Scientist: A lone tryptophan stands out in this site, set in a strand of the target, a RimJ/RimL family protein N-acetyltransferase from Actinomycetes. The starting design is a 63-residue minibinder with two helices joined by a long loop.

Target: MPDLTAFDQPVGDLVPGWGPRQPTDPPADVAAMEAMVEATLSAPGMETMVLRPLGGTAAGLASFMRIDPGFGQVEVAGVLYARSLQRTRAATEAIHLLARHVFETLGYRRFEWKCDSLNEASRRAARRLGFTYEGRFRQHMVIKGRNRDTDWFSITDGEWPAVRAAHEQWLDPANFDEDGRQRSSLSEAVGGL

Starting binder: GDEERIEELKKLLREIRTIIKDNLEELEKDEVSDDMGFNFPGSEEEMKEMFKEWIEKIDAMLA

Predicted structure:
Amino acid sequence: MPDLTAFDQPVGDLVPGWGPRQPTDPPADVAAMEAMVEATLSAPGMETMVLRPLGGTAAGLASFMRIDPGFGQVEVAGVLYARSLQRTRAATEAIHLLARHVFETLGYRRFEWKCDSLNEASRRAARRLGFTYEGRFRQHMVIKGRNRDTDWFSITDGEWPAVRAAHEQWLDPANFDEDGRQRSSLSEAVGGL
Amino acid sequence: GDEERIEELKKLLREIRTIIKDNLEELEKDEVSDDMGFNFPGSEEEMKEMFKEWIEKIDAMLA
């Protein structure tokens, strides 16, 4: 199975073998710390990954949610980048590698991106990365007493080869000059689909 | 040993804290990048509140 080339292991490797066991004999500090890290980063049905550029420190977080092997679908959520990773090729490569894993390793049919309709940055990111807008679920949720409409985006397995090619074209070192500026944008590459 | 593992976990928590703090600062300045994806639930204000809660939890673990 190909490794995610820009990043270290997923967060799940931080607490290997973690289960319902309550540690009464192990050193309480280690077990308690591991449990709190896992509870902070992940929840049932949510797998959080730490994004660590090669040779660097952890610089991002992303999670898989609503993992459904029976239908072959999963959502990526909770994408956050430290300033050192923001606006870098590695930031785009992170999502590209997650999508490659979903379609090419897991063999899934559908990779989802959802966001609050008021989150314009997230909506732009989804479109830039090649997700197709599917619709707005009006009055989808109430969170801390406020209405949330949710925008739904996806990439399907039939679309993935073309989306992958657009990502690879944009990430190619030839697309960047000596100052690291892109020669053509990812939106242009995705827009030609 | 245990002390080494605890220090590894604390190092990771400090790194995660930086990720969250950077995003909190950007939200407070309305400087969110076009190439960042926020797909947490809630509004911008709810995200700020959530990030502050995460920082508090992390700081408690580091204390």
């Amino acid at each position: 199975m190909p490794d995610l080339t820009a990043f270290d292991q997923p967060v799940g490797d931080l607490v290997p073998g973690w289960g319902p066991r309550q540690p009464t004999d192990p050193p309480a500090d280690v077990a308690a710390m591991e449990a709190m890290v896992e509870a902070t980063l992940s929840a049932p049905g949510m797998e959080t990954m730490v994004l660590r550029p090669l040779g660097g420190t952890a610089a991002g977080l992303a999670s898989f949610m609503r993992i459904d092997p029976g239908f072959g679908q999963v959502e990526v959520a909770g994408v956050l980048y430290a300033r050192s990773l923001q606006r870098t090729r590695a930031a785009t490569e992170a999502i590209h590698l997650l999508a490659r894993h979903v379609f090419e390793t897991l063999g899934y049919r559908r990779f989802e991106w959802k966001c609050d309709s008021l989150n314009e940055a997230s909506r732009r990111a989804a479109r830039r990365l090649g997700f197709t807008y599917e619709g707005r679920f009006r009055q989808h949720m109430v969170i801390k007493g406020r209405n949330r409409d949710t925008d739904w985006f996806s990439i399907t397995d039939g679309e993935w080869p073309a989306v992958r090619a657009a990502h690879e074209q944009w990430l190619d070192p030839a697309n960047f000059d000596e100052d690291g500026r892109q020669r053509s944008s990812l939106s242009e590459a995705v827009g030609g689909l | 040993g245990d002390e080494e593992r605890i220090e590894e976990l604390k190092k990771l928590l400090r790194e995660i804290r930086t990720i969250i703090k950077d995003n909190l600062e950007e939200l407070e300045k309305d400087e969110v990048s076009d190439d960042m994806g926020f797909n947490f639930p809630g509004s911008e204000e709810e995200m700020k509140e959530m990030f502050k809660e995460w920082i508090e939890k992390i700081d408690a673990m580091l204390a």

Colleague: That tryptophan is the target's Trp113. Every structure and binding outcome here is a computer prediction, with nothing measured. Each mutant is compared with its parent, the best binder so far.

Scientist: What does p.Phe38Trp/p.Pro41Thr/p.Met61Leu do?

Colleague: It ranks about level, so the parent stays. In the binder's loop, Phe38 touches target Leu80 and makes a backbone hydrogen bond to Asn119. Trp38 instead pairs with the target's Val79 backbone and reaches Tyr81, Ile95 and Trp113. Thr41 stays peripheral, and Leu61 in helix 2 still meets target Met36. Losses elsewhere, including binder Asp22's salt bridge, may offset the new packing.

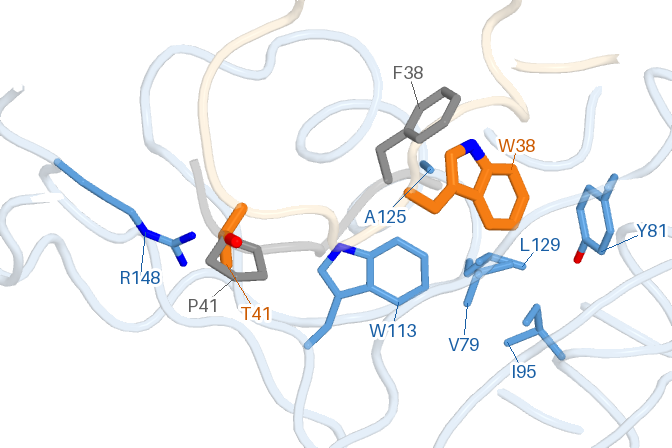
The p.Phe38Trp/p.Pro41Thr substitutions, old side chains in gray and new in orange, with target Val79, Tyr81, Trp113 and Arg148 in blue. Throughout, dashed lines are the polar contacts of just the one model drawn; only those that persist from model to model count as bonds in the text.

Scientist: And p.Asp22Ser, in helix 1?

Colleague: Computed binding goes down, and the parent is kept. The binder's Asp22 rests against target Ala82 and Arg83, engaging the arginine through both a salt bridge and a hydrogen bond to its backbone. Serine only brushes Arg83, probably because it is too short and uncharged to do the same work.

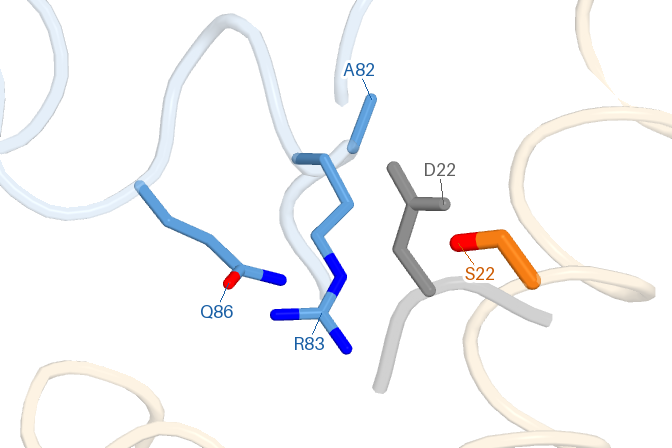
The p.Asp22Ser substitution with target Ala82, Arg83 and Gln86.

Scientist: What about p.Glu15His/p.Ser33Val/p.Glu46Arg?

Colleague: It ranks far lower and is dropped. The mutant has no reliable docked arrangement to inspect. In the parent, Glu15 of helix 1 pairs with target Arg52 and hydrogen-bonds to the Ala58 backbone, while binder Ser33 and Glu46 touch target Arg87 and Ile143. Removing acids from a site rich in basic residues may hurt, but no single substitution can be blamed.

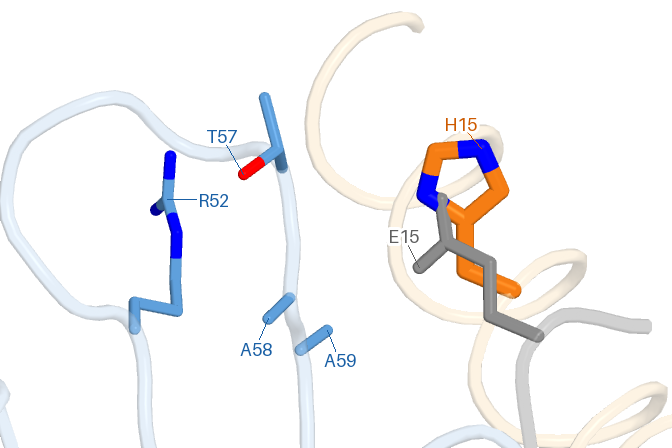
The p.Glu15His substitution with target Arg52, Thr57 and Ala58.

Scientist: How does p.Thr18Ile/p.Ser33Asn/p.Pro41Glu fare?

Colleague: It is predicted to bind more tightly and becomes the parent. In the loop, Asn33 keeps serine's contact with target Arg87 and adds a hydrogen bond to Gln86. Glu41 forms a salt bridge with target Arg148, which proline hardly reached. Position 18 in helix 1 has no lasting contact either way. The new polar links are plausible contributors, though they arrive together.

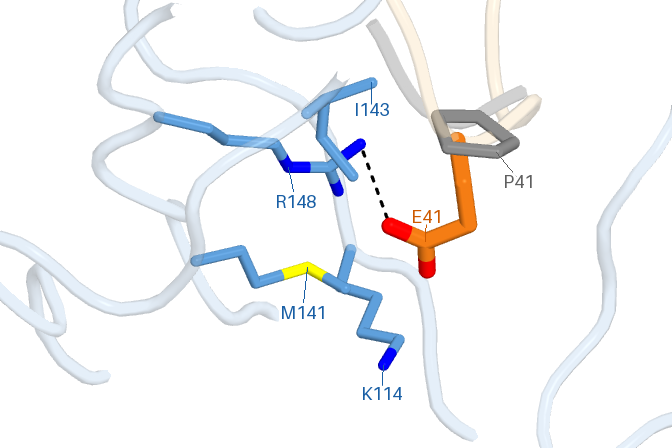
The p.Pro41Glu substitution with target Lys114, Ile143 and Arg148.

Scientist: What happens with p.Glu46Gln, in helix 2?

Colleague: Computed binding holds steady, so glutamate stays. In this parent it only skims target Ile143 and Lys144. The neutral amide sits more closely against both, yet gains nothing, suggesting that neither the charge nor this extra contact matters much.

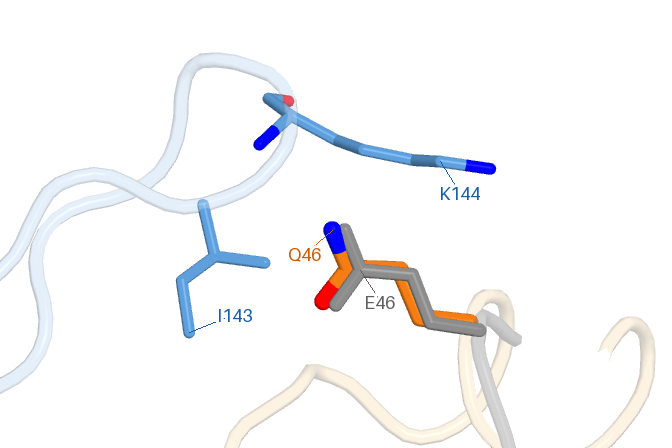
The p.Glu46Gln substitution with target Ile143 and Lys144.

Scientist: And p.Asp2Phe/p.Asp22Trp/p.Asn39Met?

Colleague: That is predicted to bind much more weakly, and is set aside. In helix 1, Phe2 adds target Pro27 to its contact with Val30, while Trp22 lies against Arg83 without aspartate's polar bonds. In the loop, Asn39's hydrogen bond to the target Val76 backbone disappears, although Met39 makes backbone bonds with Gly78 and Val79. The binder shifts, and its Glu25 and Glu26 lose their salt bridges to Arg83. Added nonpolar bulk apparently cannot compensate.

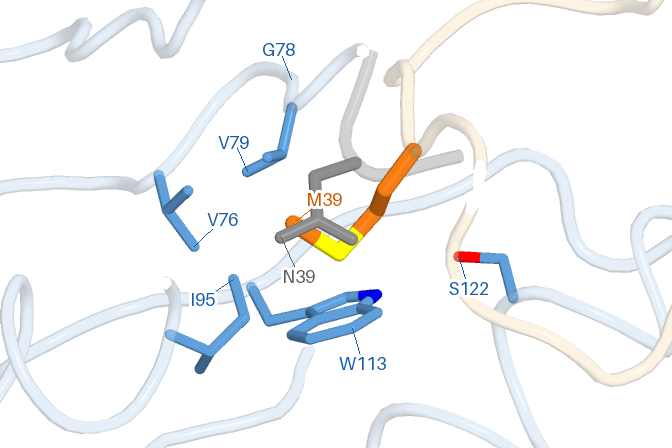
The p.Asn39Met substitution, with the old binder laid onto the new pose, beside target Val76, Gly78, Val79 and Trp113.

Scientist: Where does p.Glu26Met/p.Glu46Leu land?

Colleague: It ranks alongside the parent, which is retained. Met26 in helix 1 touches target Arg83 and Gln86, giving up glutamate's salt bridge and hydrogen bond. Binder Asp22 and Glu25 also lose their bridges to Arg83, but Glu31 gains one, perhaps compensating. Leu46 settles against target Ile143 and Lys144, much as glutamine does.

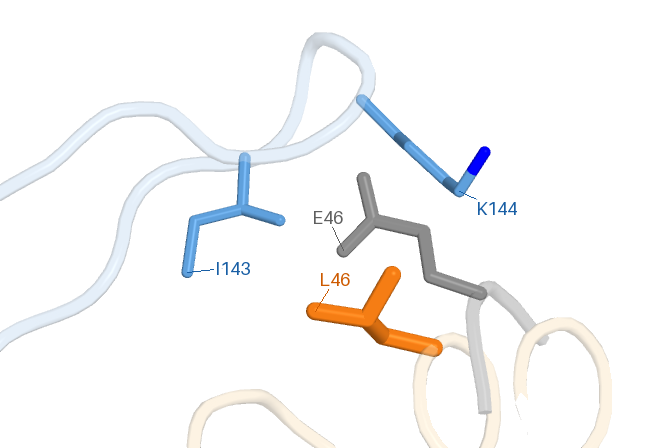
The p.Glu46Leu substitution with target Ile143 and Lys144.

Scientist: What comes of p.Ile19Ala/p.Phe40Ile/p.Glu41Lys?

Colleague: Predicted binding is essentially unchanged, and none is adopted. Ile19 in helix 1 spans target Ala59, Gly60 and Leu80 through Ala82, whereas alanine retains just Leu80 and Ala82. In the loop, Ile40 keeps target Gly78 but loses Leu80, and Lys41 touches Arg148 without a salt bridge. Fresh packing by binder Leu9 and Trp54 may compensate. The tie also argues against the Glu41 bridge being essential.

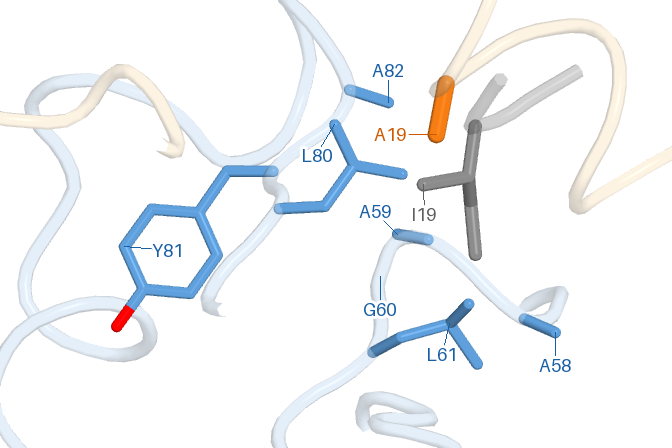
The p.Ile19Ala substitution with target Ala59, Gly60, Leu80, Tyr81 and Ala82.

Scientist: And p.Gly37Ala/p.Phe38Leu, side by side in the loop?

Colleague: Computed binding goes up, and both pass into the new parent. Ala37, like glycine, only grazes target Val79. Leu38 nestles against that valine, replacing Phe38's backbone hydrogen bond to target Asn119, and binder Asn39 gains a backbone bond with target Gly78. Alanine may restrain the loop, or leucine may seat it better; their effects aren't separated.

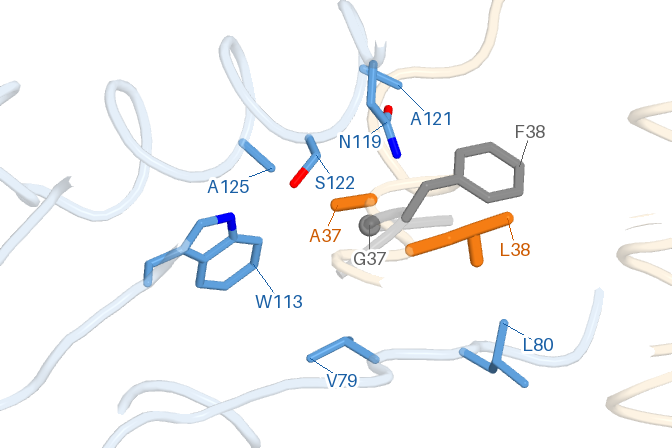
The p.Gly37Ala/p.Phe38Leu substitutions with target Val79, Trp113 and Asn119.

Scientist: What about p.Glu26Tyr/p.Asp35Asn?

Colleague: The mutant ranks lower, leaving the parent in place. Tyr26 keeps the hydrogen bond to target Gln86 and adds bonds to the Tyr81 and Arg83 backbone, but cannot form a salt bridge. In the loop, Asp35 touches target Tyr81 and Gln86 and bonds to the Arg87 backbone; asparagine swaps all this for a hydrogen bond to Arg128. Since Met26 is tolerated in another mutant, I suspect position 35, though it isn't isolated.

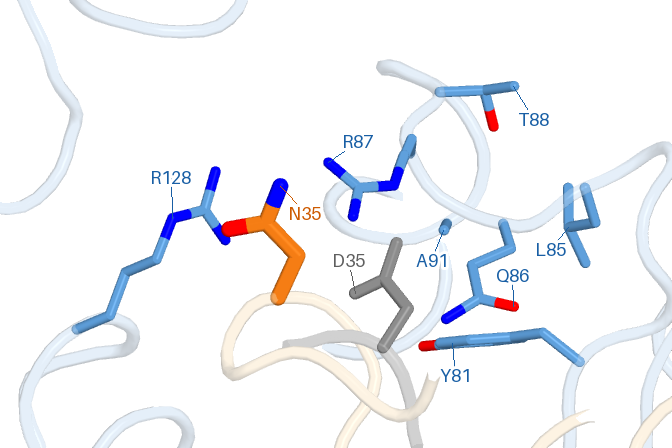
The p.Asp35Asn substitution with target Tyr81, Gln86, Arg87 and Arg128.

Scientist: How does p.Glu26Leu/p.Ala37Asp/p.Glu41Val compare?

Colleague: Computed binding falls sharply, so it is discarded. Leu26 loses the polar links to target Arg83 and Gln86, while Val41, like this parent's glutamate, scarcely meets Arg148. Asp37 hydrogen-bonds to the target Val79 backbone and presses against Trp113, but binder Asn39 loses its bonds to target Val76, Gly78 and Val79. The aspartate may be displacing its neighbour while bringing a charge into nonpolar surroundings.

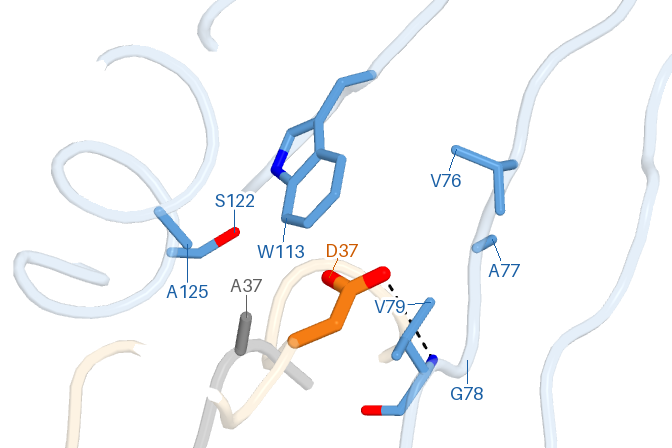
The p.Ala37Asp substitution with target Val76, Gly78, Val79 and Trp113.

Scientist: And p.Asp34Lys/p.Asp35Leu/p.Leu38Met, all in the loop?

Colleague: This ranks far below the parent and goes no further. Lys34 loses aspartate's salt bridge to target Arg124, and Leu35 lets go of Tyr81, Gln86 and Arg87. Met38 makes only glancing contact with target Val79, and binder Asn33 and Asn39 lose hydrogen bonds too. The loop seems to loosen as a whole, plausibly because it has shed acids near target arginines.

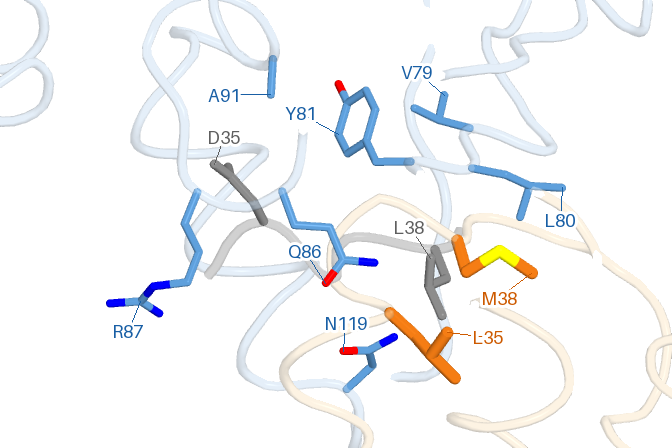
The p.Asp35Leu/p.Leu38Met substitutions with target Val79, Tyr81, Gln86 and Arg87.

Scientist: What does p.Glu45Arg do in helix 2?

Colleague: The ranking hardly moves, and Glu45 remains. The glutamate has no persistent target contact. Arginine brings a like charge near target Arg146, but a flexible side chain at the rim can presumably tolerate that.

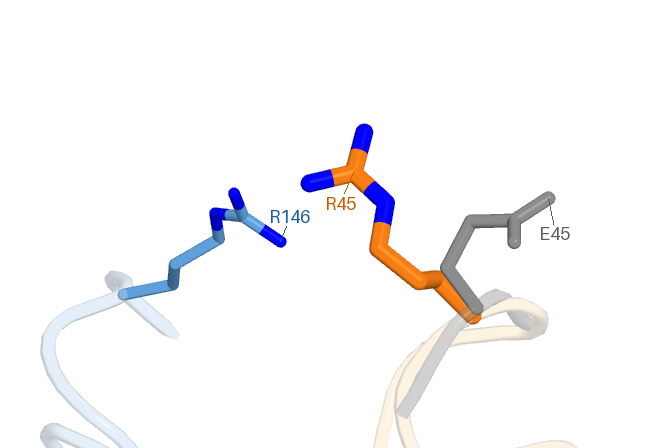
The p.Glu45Arg substitution with target Arg146.

Scientist: And p.Asn23Lys, in helix 1?

Colleague: It is predicted to bind far more weakly, so asparagine is kept. Both side chains touch target Leu80, but only Asn23 hydrogen-bonds to the Tyr81 backbone. Binder Asp22 also loses its packing on target Ala82 and Arg83 and its bond to the Arg83 backbone, and new loop contacts don't make up for it. With just one substitution involved, this suggests the short amide positions this part of the helix.

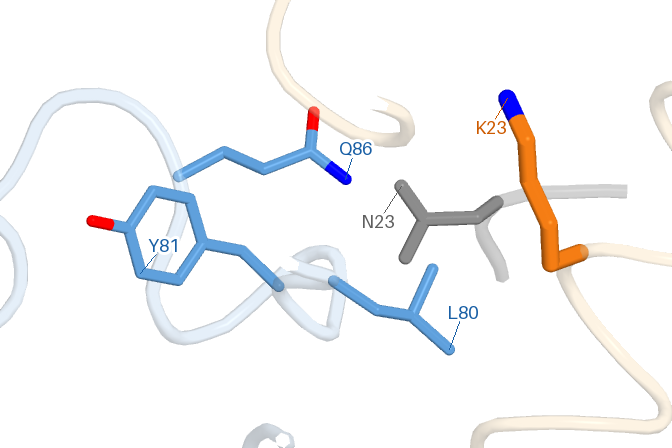
The p.Asn23Lys substitution with target Leu80, Tyr81 and Gln86.

Scientist: What of p.Leu13Tyr/p.Asn39Leu/p.Ser43Lys?

Colleague: Computed binding drops steeply, and the parent stands. Tyr13 in helix 1 extends leucine's contact with target Val37 to Met33 and Thr40, adding hydrogen bonds. In the loop, Leu39 loses asparagine's bonds to the target backbone at Val76, Gly78 and Val79, and Lys43 is as marginal as serine. The binder shifts position. Losing the amide is a likely cause, though tyrosine's bulk could contribute.

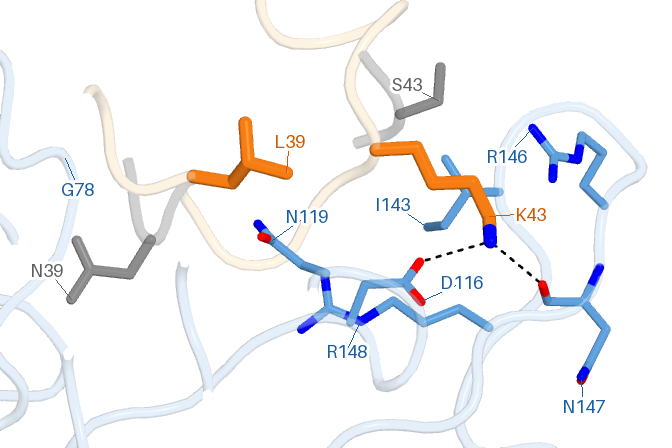
The p.Asn39Leu/p.Ser43Lys substitutions with target Gly78, Ile143 and Arg146.

Scientist: And p.Met36Ser, in the loop?

Colleague: It ranks higher and takes over as parent. The binder's Met36 has no stable target contact by now, serine just skims target Gln86, and binder Ile19 loses touch with target Ala82. Those contacts don't explain the gain. A small polar residue may simply suit this spot better than an unengaged nonpolar one.

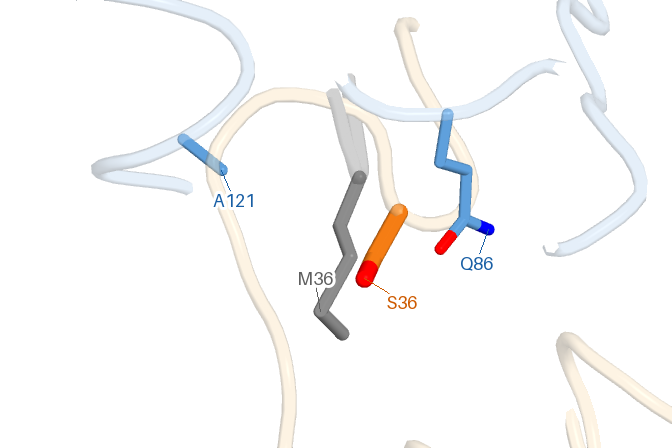
The p.Met36Ser substitution with target Gln86 and Ala121.

Scientist: Which design is best overall?

Colleague: That one, carrying p.Thr18Ile/p.Ser33Asn/p.Met36Ser/p.Gly37Ala/p.Phe38Leu/p.Pro41Glu. It ranks far above the start, with a confidently predicted interface.

Final binder: GDEERIEELKKLLREIRIIIKDNLEELEKDEVNDDSALNFEGSEEEMKEMFKEWIEKIDAMLA

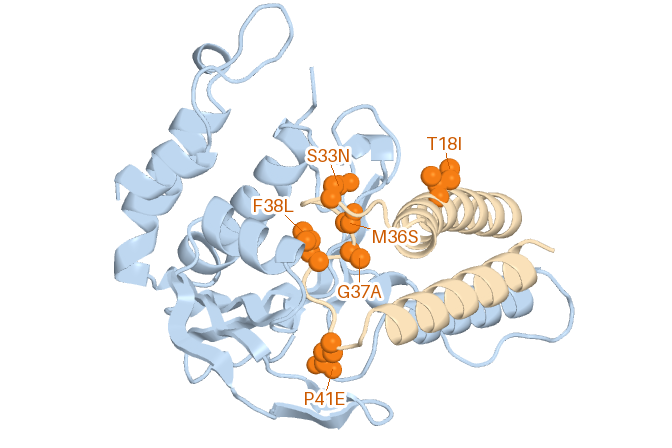
The whole final complex, with the target in pale blue, the binder in pale orange and side chains that differ from the start as orange spheres.

Scientist: So what does this target want from a binder?

Colleague: The predictions favor a nonpolar helix face bordered by precise polar contacts. Binder Leu9, Leu13 and Ile16 cover target Met33, Val37, Leu41 and Leu61, with Glu15 pairing with Arg52, though their individual contributions remain untested. The clearest preferences are binder Asn23, bonding to the target's Tyr81 backbone, and Asp22, facing Arg83.

In the binder's loop, the favored pattern is Asn33 by target Gln86, acids at 34 and 35 near Arg124 and Arg87, small uncharged residues at 36 and 37, Leu38 against Val79, and Asn39 bonding to the backbone beside Trp113. Apart from Ser36, that pattern rests on combined substitutions. Binder positions 45 and 46 look permissive, and extra contact there brings no predicted gain.

The predictions argue against lysine at 23, serine at 22 and, less certainly, aspartate at 37 or nonpolar residues at 35 and 39. Avoid trading a short side chain that hydrogen-bonds to the target's backbone for a larger one merely because it touches more surface.